A binder for this site on a tetratricopeptide repeat protein from Acaryochloridaceae had to cover the nonpolar side chains of several helices while also satisfying the amides and charges around them. The starting design was a 67-residue minibinder. All structures and outcomes were computed rather than measured, each effect reflecting how a model rated the predicted interface.

Target sequence: MTEKAILDLLYQQGLELTQAGHYQEALERFRQLTSLNQDDSSGWNGQGTTLAALGNLEEALTAFDHVIRLSPTDRCAWNNRGCVLRGLKRYQEAIQSFDRAIELSPGYEAALENRQDVVDQMK

Starting binder: MKFTEEDAREMFRFMQRFNEMSEELIEKLREESEDDEDVEEAAKLLREASDKLSSFLLRLFIALKAQ

Predicted structure:
């Protein structure tokens, strides 16, 4: 079985386990994926989302920083980082992350709305 | 009514299905119509919709744990 086929299988298993609410098992699959290929941004993104569902926001932040390391122009990774920072109540850092997402894509509605929500929470 | 973890999982399943169908449709249209501006604009809009759904889901998962 090729490395690509193994990575695809692990990714699909992670998604299926997430859909079933088996978040710890999903996390293990995404970790196996990045263990085999540390440059697979989908595996790091899966870890970030799964860790957030588990409530492990500091670890989710680290996972999304890996996505940004691999793809620094990925507007979605910057938006995800902002969402996690907002959940950690690190509001100024969240705004900075959303601003990066908006700089990369000025019409990015999700990031614009998320930024505004943080500003509203600071009042 | 409270938004539940089951609701978040249903939205996650919807997003995965939306992405699969969007990719299949765009691939088929590109095969039938090379360099079609309408097809490429549709692909862009579908990606933007997917991005918004993904962002919403992440916020929901985080919000459910903050309760």
């Amino acid at each position: 079985m090729t490395e690509k086929a193994i990575l695809d299988l692990l990714y699909q298993q992670g998604l299926e386990l997430t859909q079933a609410g088996h978040y710890q098992e999903a996390l293990e699959r995404f970790r196996q994926l990045t263990s085999l290929n540390q440059d697979d941004s989908s595996g790091w993104n899966g870890q970030g989302t799964t860790l957030a569902a588990l409530g492990n926001l500091e670890e989710a932040l680290t996972a999304f920083d890996h996505v940004i390391r691999l793809s620094p122009t990925d507007r979605c990774a910057w938006n995800n980082r902002g969402c996690v920072l907002r959940g950690l109540k690190r509001y100024q850092e969240a705004i900075q992350s959303f601003d990066r997402a908006i700089e990369l894509s000025p019409g990015y509605e999700a990031a614009l709305e998320n930024r505004q929500d943080v500003v509203d929470q600071m009042k | 009514m409270k938004f539940t973890e089951e609701d978040a999982r249903e939205m996650f399943r919807f997003m995965q299905r939306f992405n699969e169908m969007s990719e299949e449709l765009i691939e088929k249209l590109r095969e039938e119509s090379e360099d079609d501006e309408d097809v490429e604009e549709a692909a862009k809009l579908l990606r933007e919709a997917s991005d918004k759904l993904s962002s919403f889901l992440l916020r929901l998962f985080i919000a459910l744990k903050a309760q």

In the starting model, the binder's first helix lay against the target's Leu15, Thr18, Gln19, Gly21 and Tyr23. Its second helix set Leu58, Phe61 and Ile62 on a largely nonpolar surface that included the target's Ala53, Leu57, Phe64, Cys83 and Val84, with salt bridges and hydrogen bonds alongside. Each mutant was made from, and compared with, the best design so far, called the baseline. All substitutions were in the binder.

The first mutant carried glutamine in place of Ala66, a residue near the end of the second helix with no consistent target contact. It was predicted to bind better and became the baseline. Gln66 formed a hydrogen bond to the backbone of the target's Gly87, suggesting that the longer amide side chain reached a polar group unavailable to alanine.

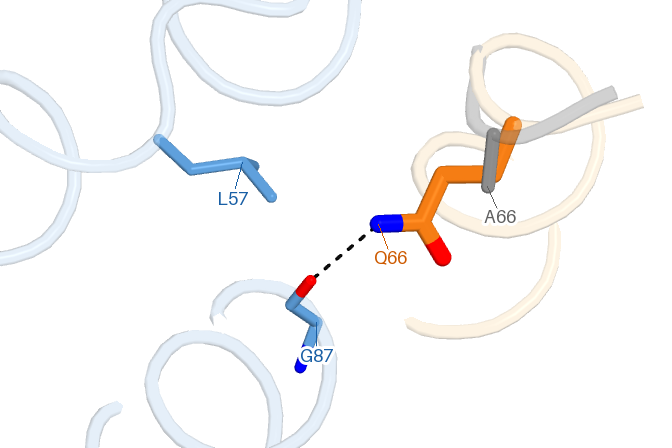
Glutamine (orange) in place of Ala66 (gray), with the target's Leu57 and Gly87 in blue. Dashes in these pictures mark polar contacts in a single prediction; some don't hold up in repeat predictions, and the text doesn't count them.

Phenylalanine in place of Leu58 was combined with glutamine in place of Ile62. The leucine had rested on the target's Phe64, Asn80 and Cys83, and the isoleucine on its Leu57, Cys83 and Val84. This mutant was a far poorer predicted binder, with no reliable bound arrangement. Crowding at position 58 or a polar amide on a nonpolar surface could each have been responsible.

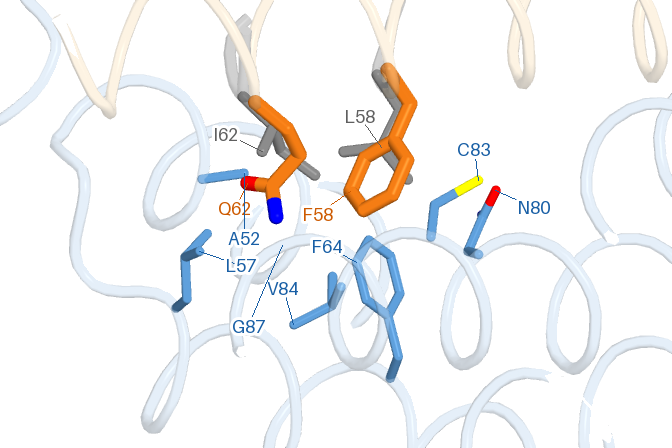
Phenylalanine in place of Leu58 and glutamine in place of Ile62, overlaid on the baseline pose near the target's Leu57, Phe64 and Cys83.

Proline was introduced in place of Lys65, which lay against the target's Ala53, Leu54 and Gly55. The substitution was predicted to destabilize the complex severely, and the binder's placement became uncertain. Proline disrupts helical hydrogen bonding, although simply losing the lysine may have been enough.

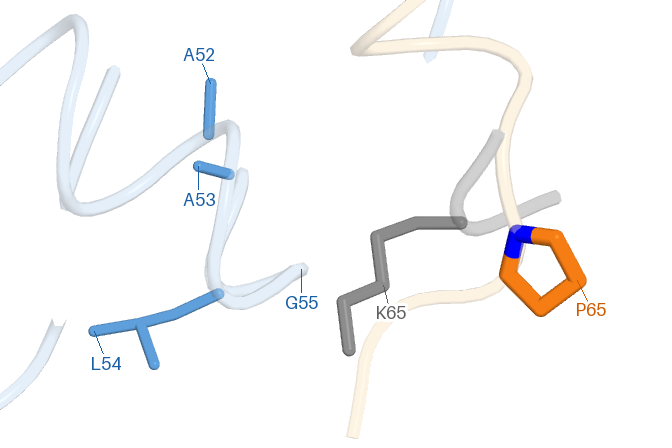
Proline in place of Lys65, overlaid on the baseline pose beside target residues Ala52 to Gly55.

Aspartate in place of Lys65 presented a short, acidic side chain to the same target stretch. It was expected to hurt greatly, and no dependable interface emerged. Aspartate lacks the long aliphatic stem that lysine can lay along a surface, and it also reverses the charge; either difference might have mattered.

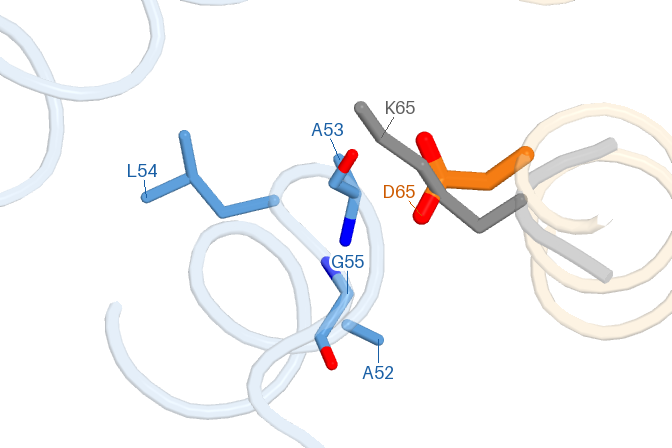
Aspartate in place of Lys65, superimposed on the baseline pose with the target's Ala53, Leu54 and Gly55.

Methionine in place of Lys65 offered the target's Ala53, Leu54 and Gly55 a long, flexible side chain without a charge. This mutant was predicted to bind far worse and could not be positioned with confidence. Length and flexibility alone therefore seemed insufficient, pointing to a role for lysine's amino group.

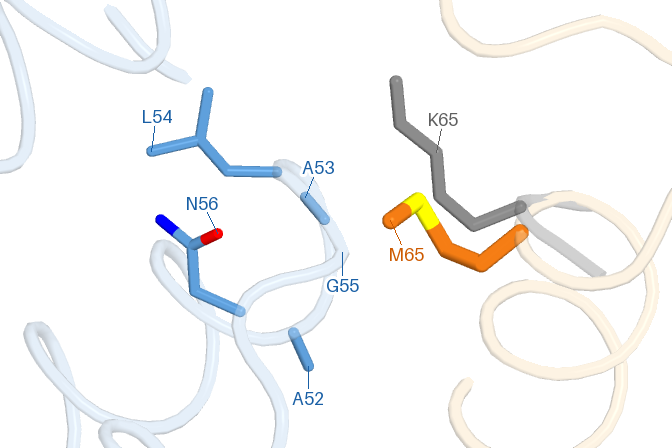
Methionine in place of Lys65, overlaid on the baseline pose beside target residues Ala52 to Asn56.

Another mutant had tyrosine in place of Lys65, bringing an aromatic ring and a hydroxyl to that patch. The substitution was predicted to diminish binding sharply, leaving the bound geometry unresolved. The position appeared to favor lysine's combination of length and positive charge, though its contacts included no salt bridge to explain this.

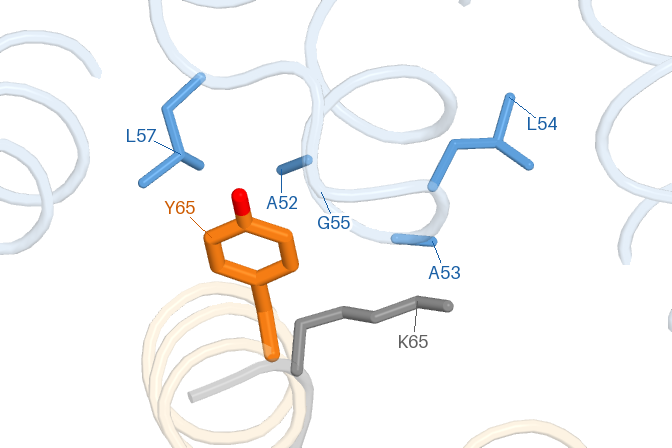
Tyrosine in place of Lys65, with the target's Ala53, Leu54, Gly55 and Leu57.

Leucine in place of Phe12 was paired with valine in place of Leu58. Phe12 had covered the target's Leu15, Thr18 and Gln19, while Leu58 met its Phe64, Asn80 and Cys83. The pair was expected to hurt substantially, and the model found no convincing pose. Valine's shorter reach and weaker helix preference offered one possible cause, but the two substitutions could not be separated.

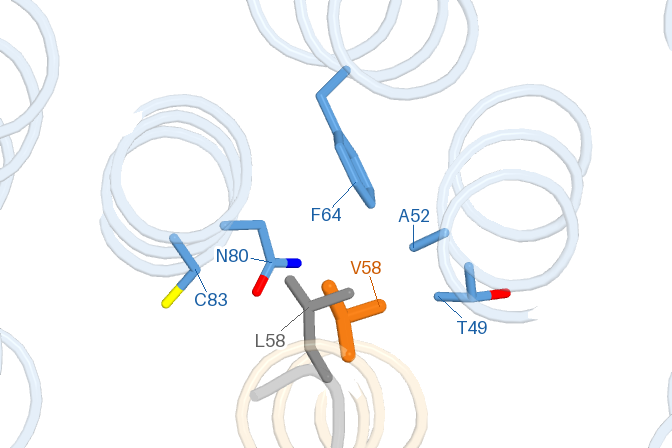
Valine in place of Leu58, with the target's Phe64, Asn80 and Cys83.

Methionine was tested in place of Arg9, which in the baseline touched the target's Gln19 and Ala20 and hydrogen-bonded to the Gln19 backbone. The result was a much poorer predicted binder whose contacts could not be assigned. Methionine's side chain cannot donate that hydrogen bond, but this did not establish why the penalty was so large.

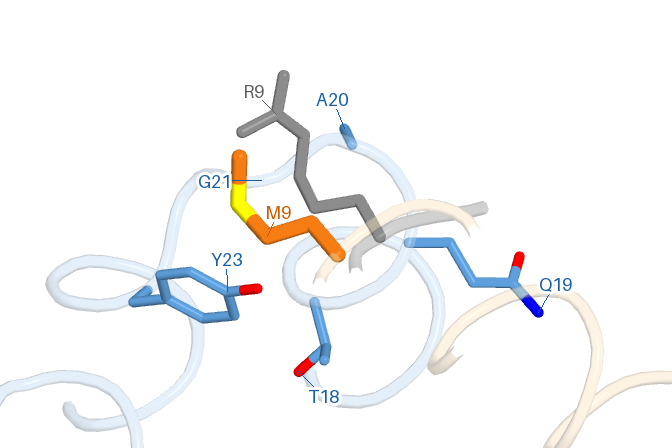
Methionine in place of Arg9, with the target's Gln19, Ala20, Gly21 and Tyr23.

Glycine in place of Asp51 altered a residue that formed a salt bridge with the target's Arg75 and sat against its Cys76. This was predicted to destabilize the complex greatly, and no trustworthy pose remained. Loss of the charge pair was a likely cause, perhaps compounded by glycine's flexibility within a helix.

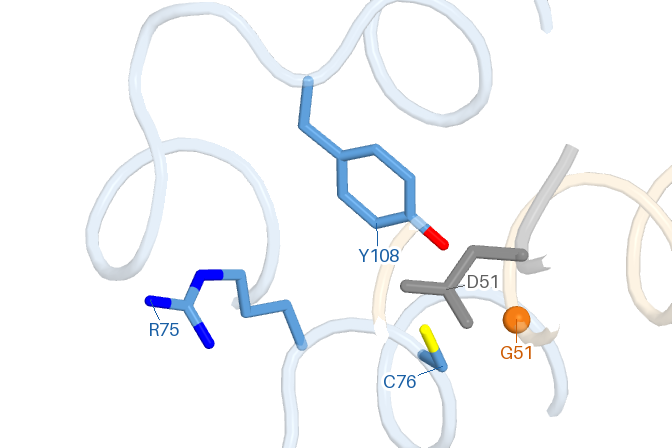
Glycine in place of Asp51, with the target's Arg75, Cys76 and Tyr108.

Valine in place of Phe12 exchanged the ring lying over the target's Leu15, Thr18 and Gln19 for a small, branched side chain. The mutant was predicted to bind much worse and had no well-defined position on the target. Branching next to the backbone may have suited this helix poorly; the contacts alone did not settle the cause.

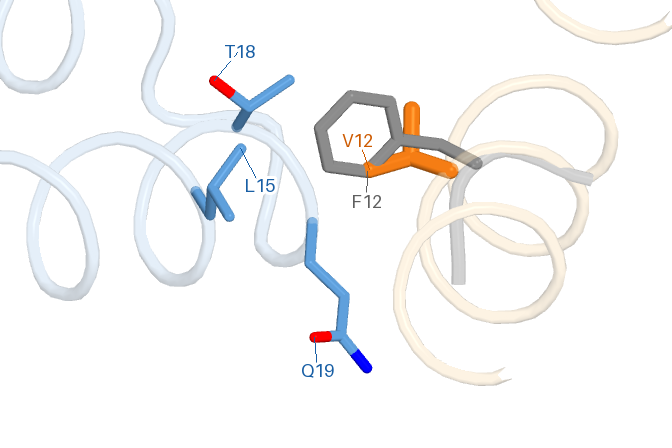
Valine in place of Phe12, with the target's Leu15, Thr18 and Gln19.

Leucine in place of Arg9 and serine in place of Phe12 together changed the backbone hydrogen bond donor and the aromatic ring beside the target's Gln19. Predicted binding was about the same, and the baseline was retained. Leu9 lay against the target's Gln19 and Gly21, whereas Ser12 only grazed Gln19. The binder's Ile62 gained contact with the target's Ala52, while its Gln16, Phe61 and Lys65 lost contact with the target's Leu15, Thr49 and Ala53, respectively. Neither Arg9 nor Phe12 thus seemed indispensable, but the contacts did not explain why this pair was tolerated when the single substitutions were not.

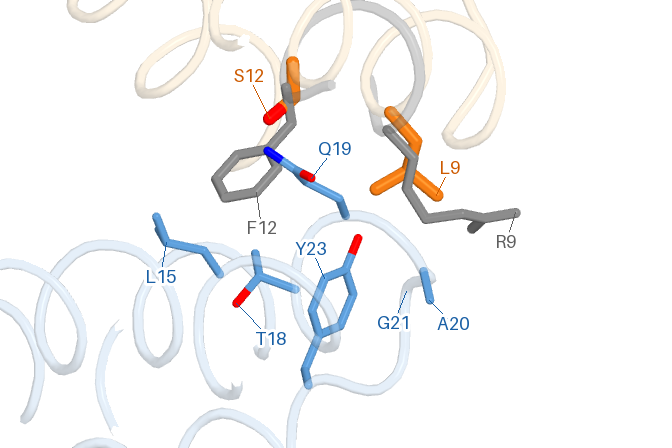
Leucine in place of Arg9 and serine in place of Phe12, with the target's Leu15, Thr18, Gln19 and Gly21.

Leucine in place of Ile62 moved a methyl branch within the side chain that met the target's Leu57, Cys83 and Val84. It was predicted to diminish binding drastically, with no credible docked arrangement. Because the two residues are nonpolar isomers, the fit here probably depended on shape as well as hydrophobicity.

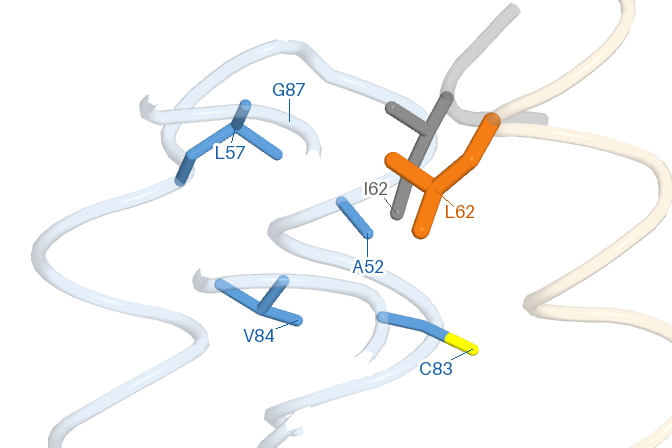
Leucine in place of Ile62, with the target's Leu57, Cys83 and Val84.

Leucine in place of Phe12, over the target's Leu15, Thr18 and Gln19, was next combined with phenylalanine in place of Arg59. That arginine had touched the target's Cys83, hydrogen-bonded to its Asn114 and paired with its Asp117, while lying near the like-charged Arg86. This was a far poorer predicted binder, of uncertain orientation. Losing arginine's polar contacts may have contributed, although Leu12 had also appeared in an earlier unfavorable pair.

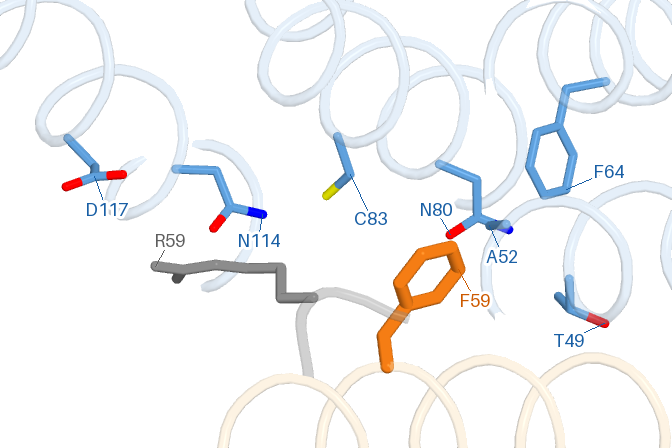
Phenylalanine in place of Arg59, with the target's Cys83, Asn114 and Asp117.

Tyrosine in place of Arg9 accompanied asparagine in place of Asp51. The original residues had engaged the target's Gln19 backbone and Arg75 side chain, respectively. These substitutions were expected to hurt severely and gave no reliable interface. Asparagine keeps aspartate's size but not its charge, so the result was consistent with a need for the salt bridge, though tyrosine could also have been responsible.

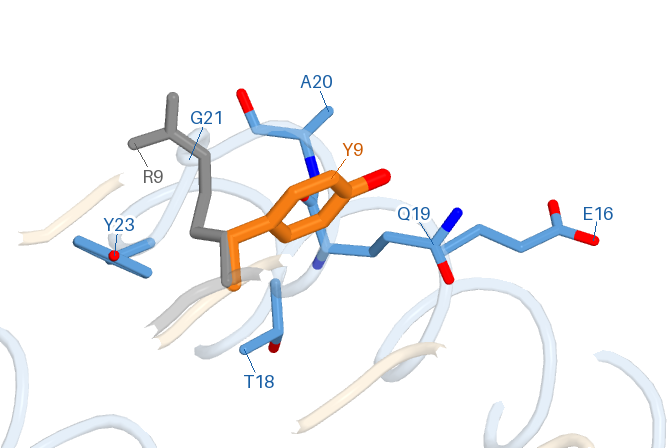
Tyrosine in place of Arg9, overlaid on the baseline pose near the target's Gln19, Ala20 and Tyr23.

Proline in place of Leu58 and phenylalanine in place of Ile62 altered the aliphatic side chains flanking the target's Cys83. The mutant was predicted to bind far worse, and its binding mode was unresolved. A mid-helix proline could have distorted the backbone, and the ring may have fitted poorly where isoleucine had sat.

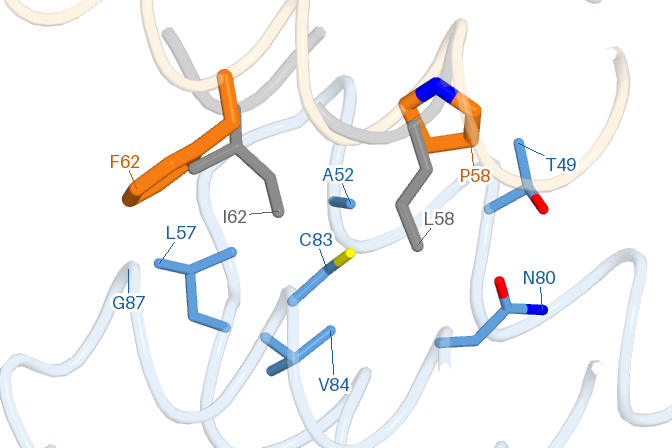
Proline in place of Leu58 and phenylalanine in place of Ile62, superimposed on the baseline pose with the target's Leu57, Asn80, Cys83 and Val84.

Lysine in place of Arg13 was introduced with aspartate in place of Glu48. Arg13 had rested on the target's Gln19, and Glu48 had only brushed its Arg75. The combination was predicted to stabilize the complex, and both substitutions entered the baseline. Lys13 kept the Gln19 contact, while Asp48 joined the binder's Asp51 in pairing with Arg75. The binder's Ile62 also gained the target's Ala52, whereas its Phe61 and Lys65 lost the target's Thr49 and Ala53, respectively. The new salt bridge was a plausible source of the gain, although it was not tested alone.

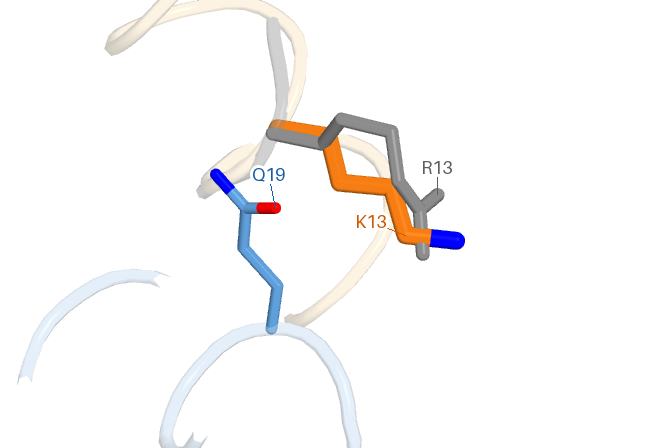
Lysine in place of Arg13, beside the target's Gln19.

Proline in place of Phe12 was then paired with serine in place of Asp51. The ring had covered the target's Leu15, Thr18 and Gln19, and the aspartate had met its Arg75 and Cys76. These substitutions were predicted to diminish binding greatly, and the binder could not be placed reliably. A distorted first helix, the missing negative charge at position 51, or both could have accounted for this.

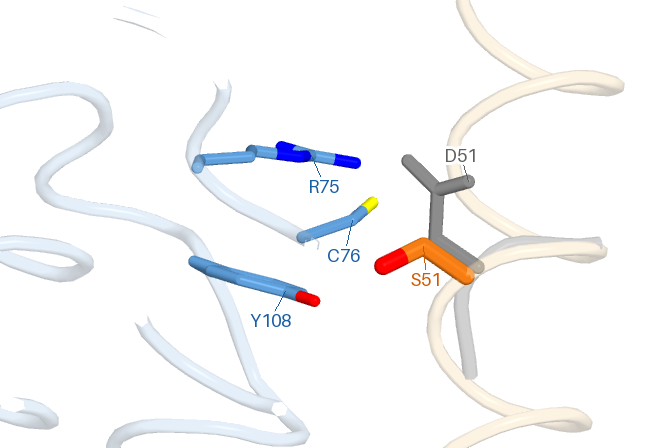
Serine in place of Asp51, overlaid on the baseline pose with the target's Arg75, Cys76 and Tyr108.

Glutamate in place of Asp48, a reversion, came with histidine in place of Lys52. Asp48 had formed a salt bridge with the target's Arg75, and Lys52 with its Glu109 and Glu113. The mutant was predicted to bind about equally well and was not carried forward. Glu48 again made only marginal contact with Arg75, while His52 touched the target's Ala110 and hydrogen-bonded to Glu113. Either histidine's contacts offset the lost salt bridges, or those bridges contributed little.

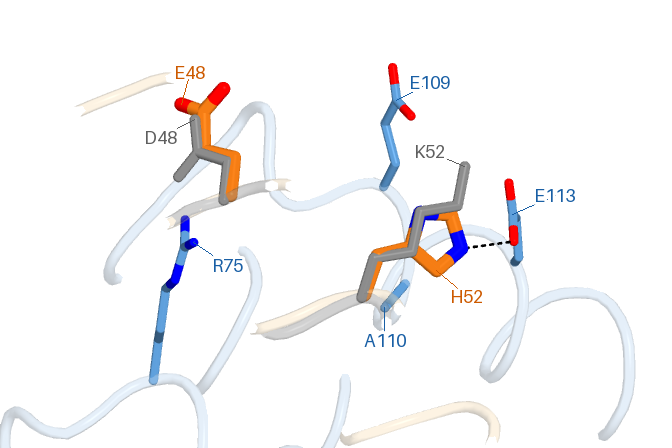
Glutamate in place of Asp48 and histidine in place of Lys52, with the target's Arg75, Glu109, Ala110 and Glu113.

Aspartate was introduced in place of both Glu5 and Ser55. Glu5 had lain against the target's Tyr23 and hydrogen-bonded to it, and Ser55 had hydrogen-bonded to the target's Asn79 and Asn114. The pair was predicted to boost binding and was adopted. Both aspartates preserved those interactions, and Asp55 also touched the target's Ala110. The binder's Arg9 and Phe61 gained contact with the target's Tyr23 and Thr49, respectively, while its Arg59 lost the salt bridge to the target's Asp117 and its Ile62 left the target's Ala52. A carboxylate may have accepted hydrogen bonds from the asparagines more strongly than serine did, but neither substitution was isolated.

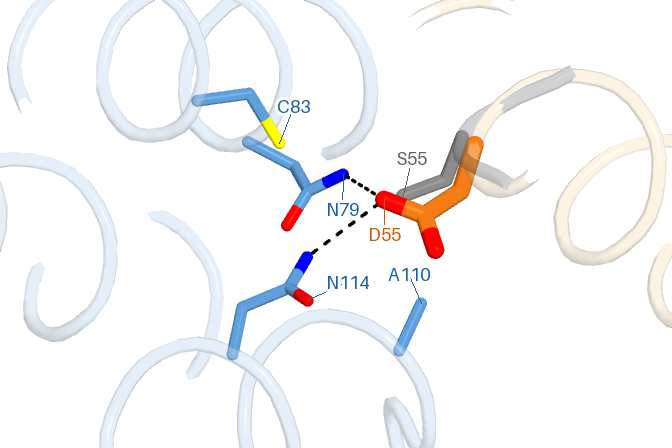
Aspartate in place of Ser55, with the target's Asn79, Cys83, Ala110 and Asn114.

This mutant was the best design overall, differing from the start by Asp5, Lys13, Asp48, Asp55 and Gln66. It was predicted to bind far better than the starting design, with a confidently modelled interface.

Final binder: MKFTDEDAREMFKFMQRFNEMSEELIEKLREESEDDEDVEEAAKLLRDASDKLSDFLLRLFIALKQQ

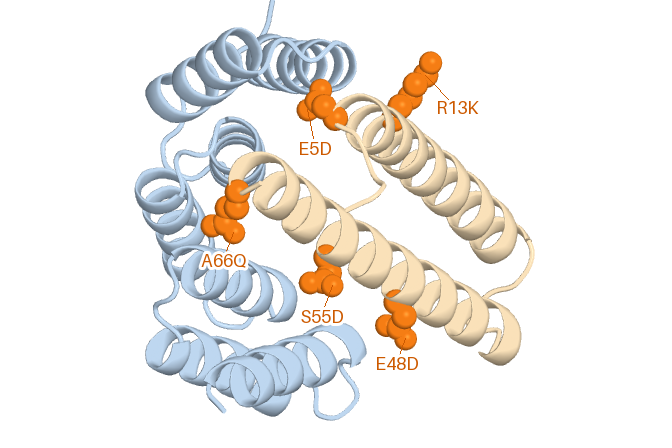
The final complex, with the target in pale blue, the binder in pale orange and the side chains that differ from the start as orange spheres.

Overall, the predictions favored a closely fitted nonpolar center on the binder's second helix, with Leu58 and Ile62 around the target's Cys83. Phe61, which was never varied, extended that center onto the target's Tyr23, Thr49 and Ala53. On one side, the preferred design paired Asp51 and the more replaceable Asp48 with the target's Arg75, offered Asp55 to its Asn79 and Asn114, and kept hydrogen bond donors at binder positions 52 and 59 for its Glu113 and Asn114. On the other side, the predictions favored Lys65 along target residues Ala53 to Gly55 and Gln66 reaching the target's Gly87 backbone. On the first helix, the best design set an acid at position 5 against the target's Tyr23 and kept Arg9 and Phe12 around its Gln19, although leucine and serine together were tolerated in their places. The predictions disfavored reshaping Ile62, replacing Lys65 or removing the charge of Asp51, and every mutant that altered Leu58 or put proline or glycine into an interface helix was expected to bind far worse.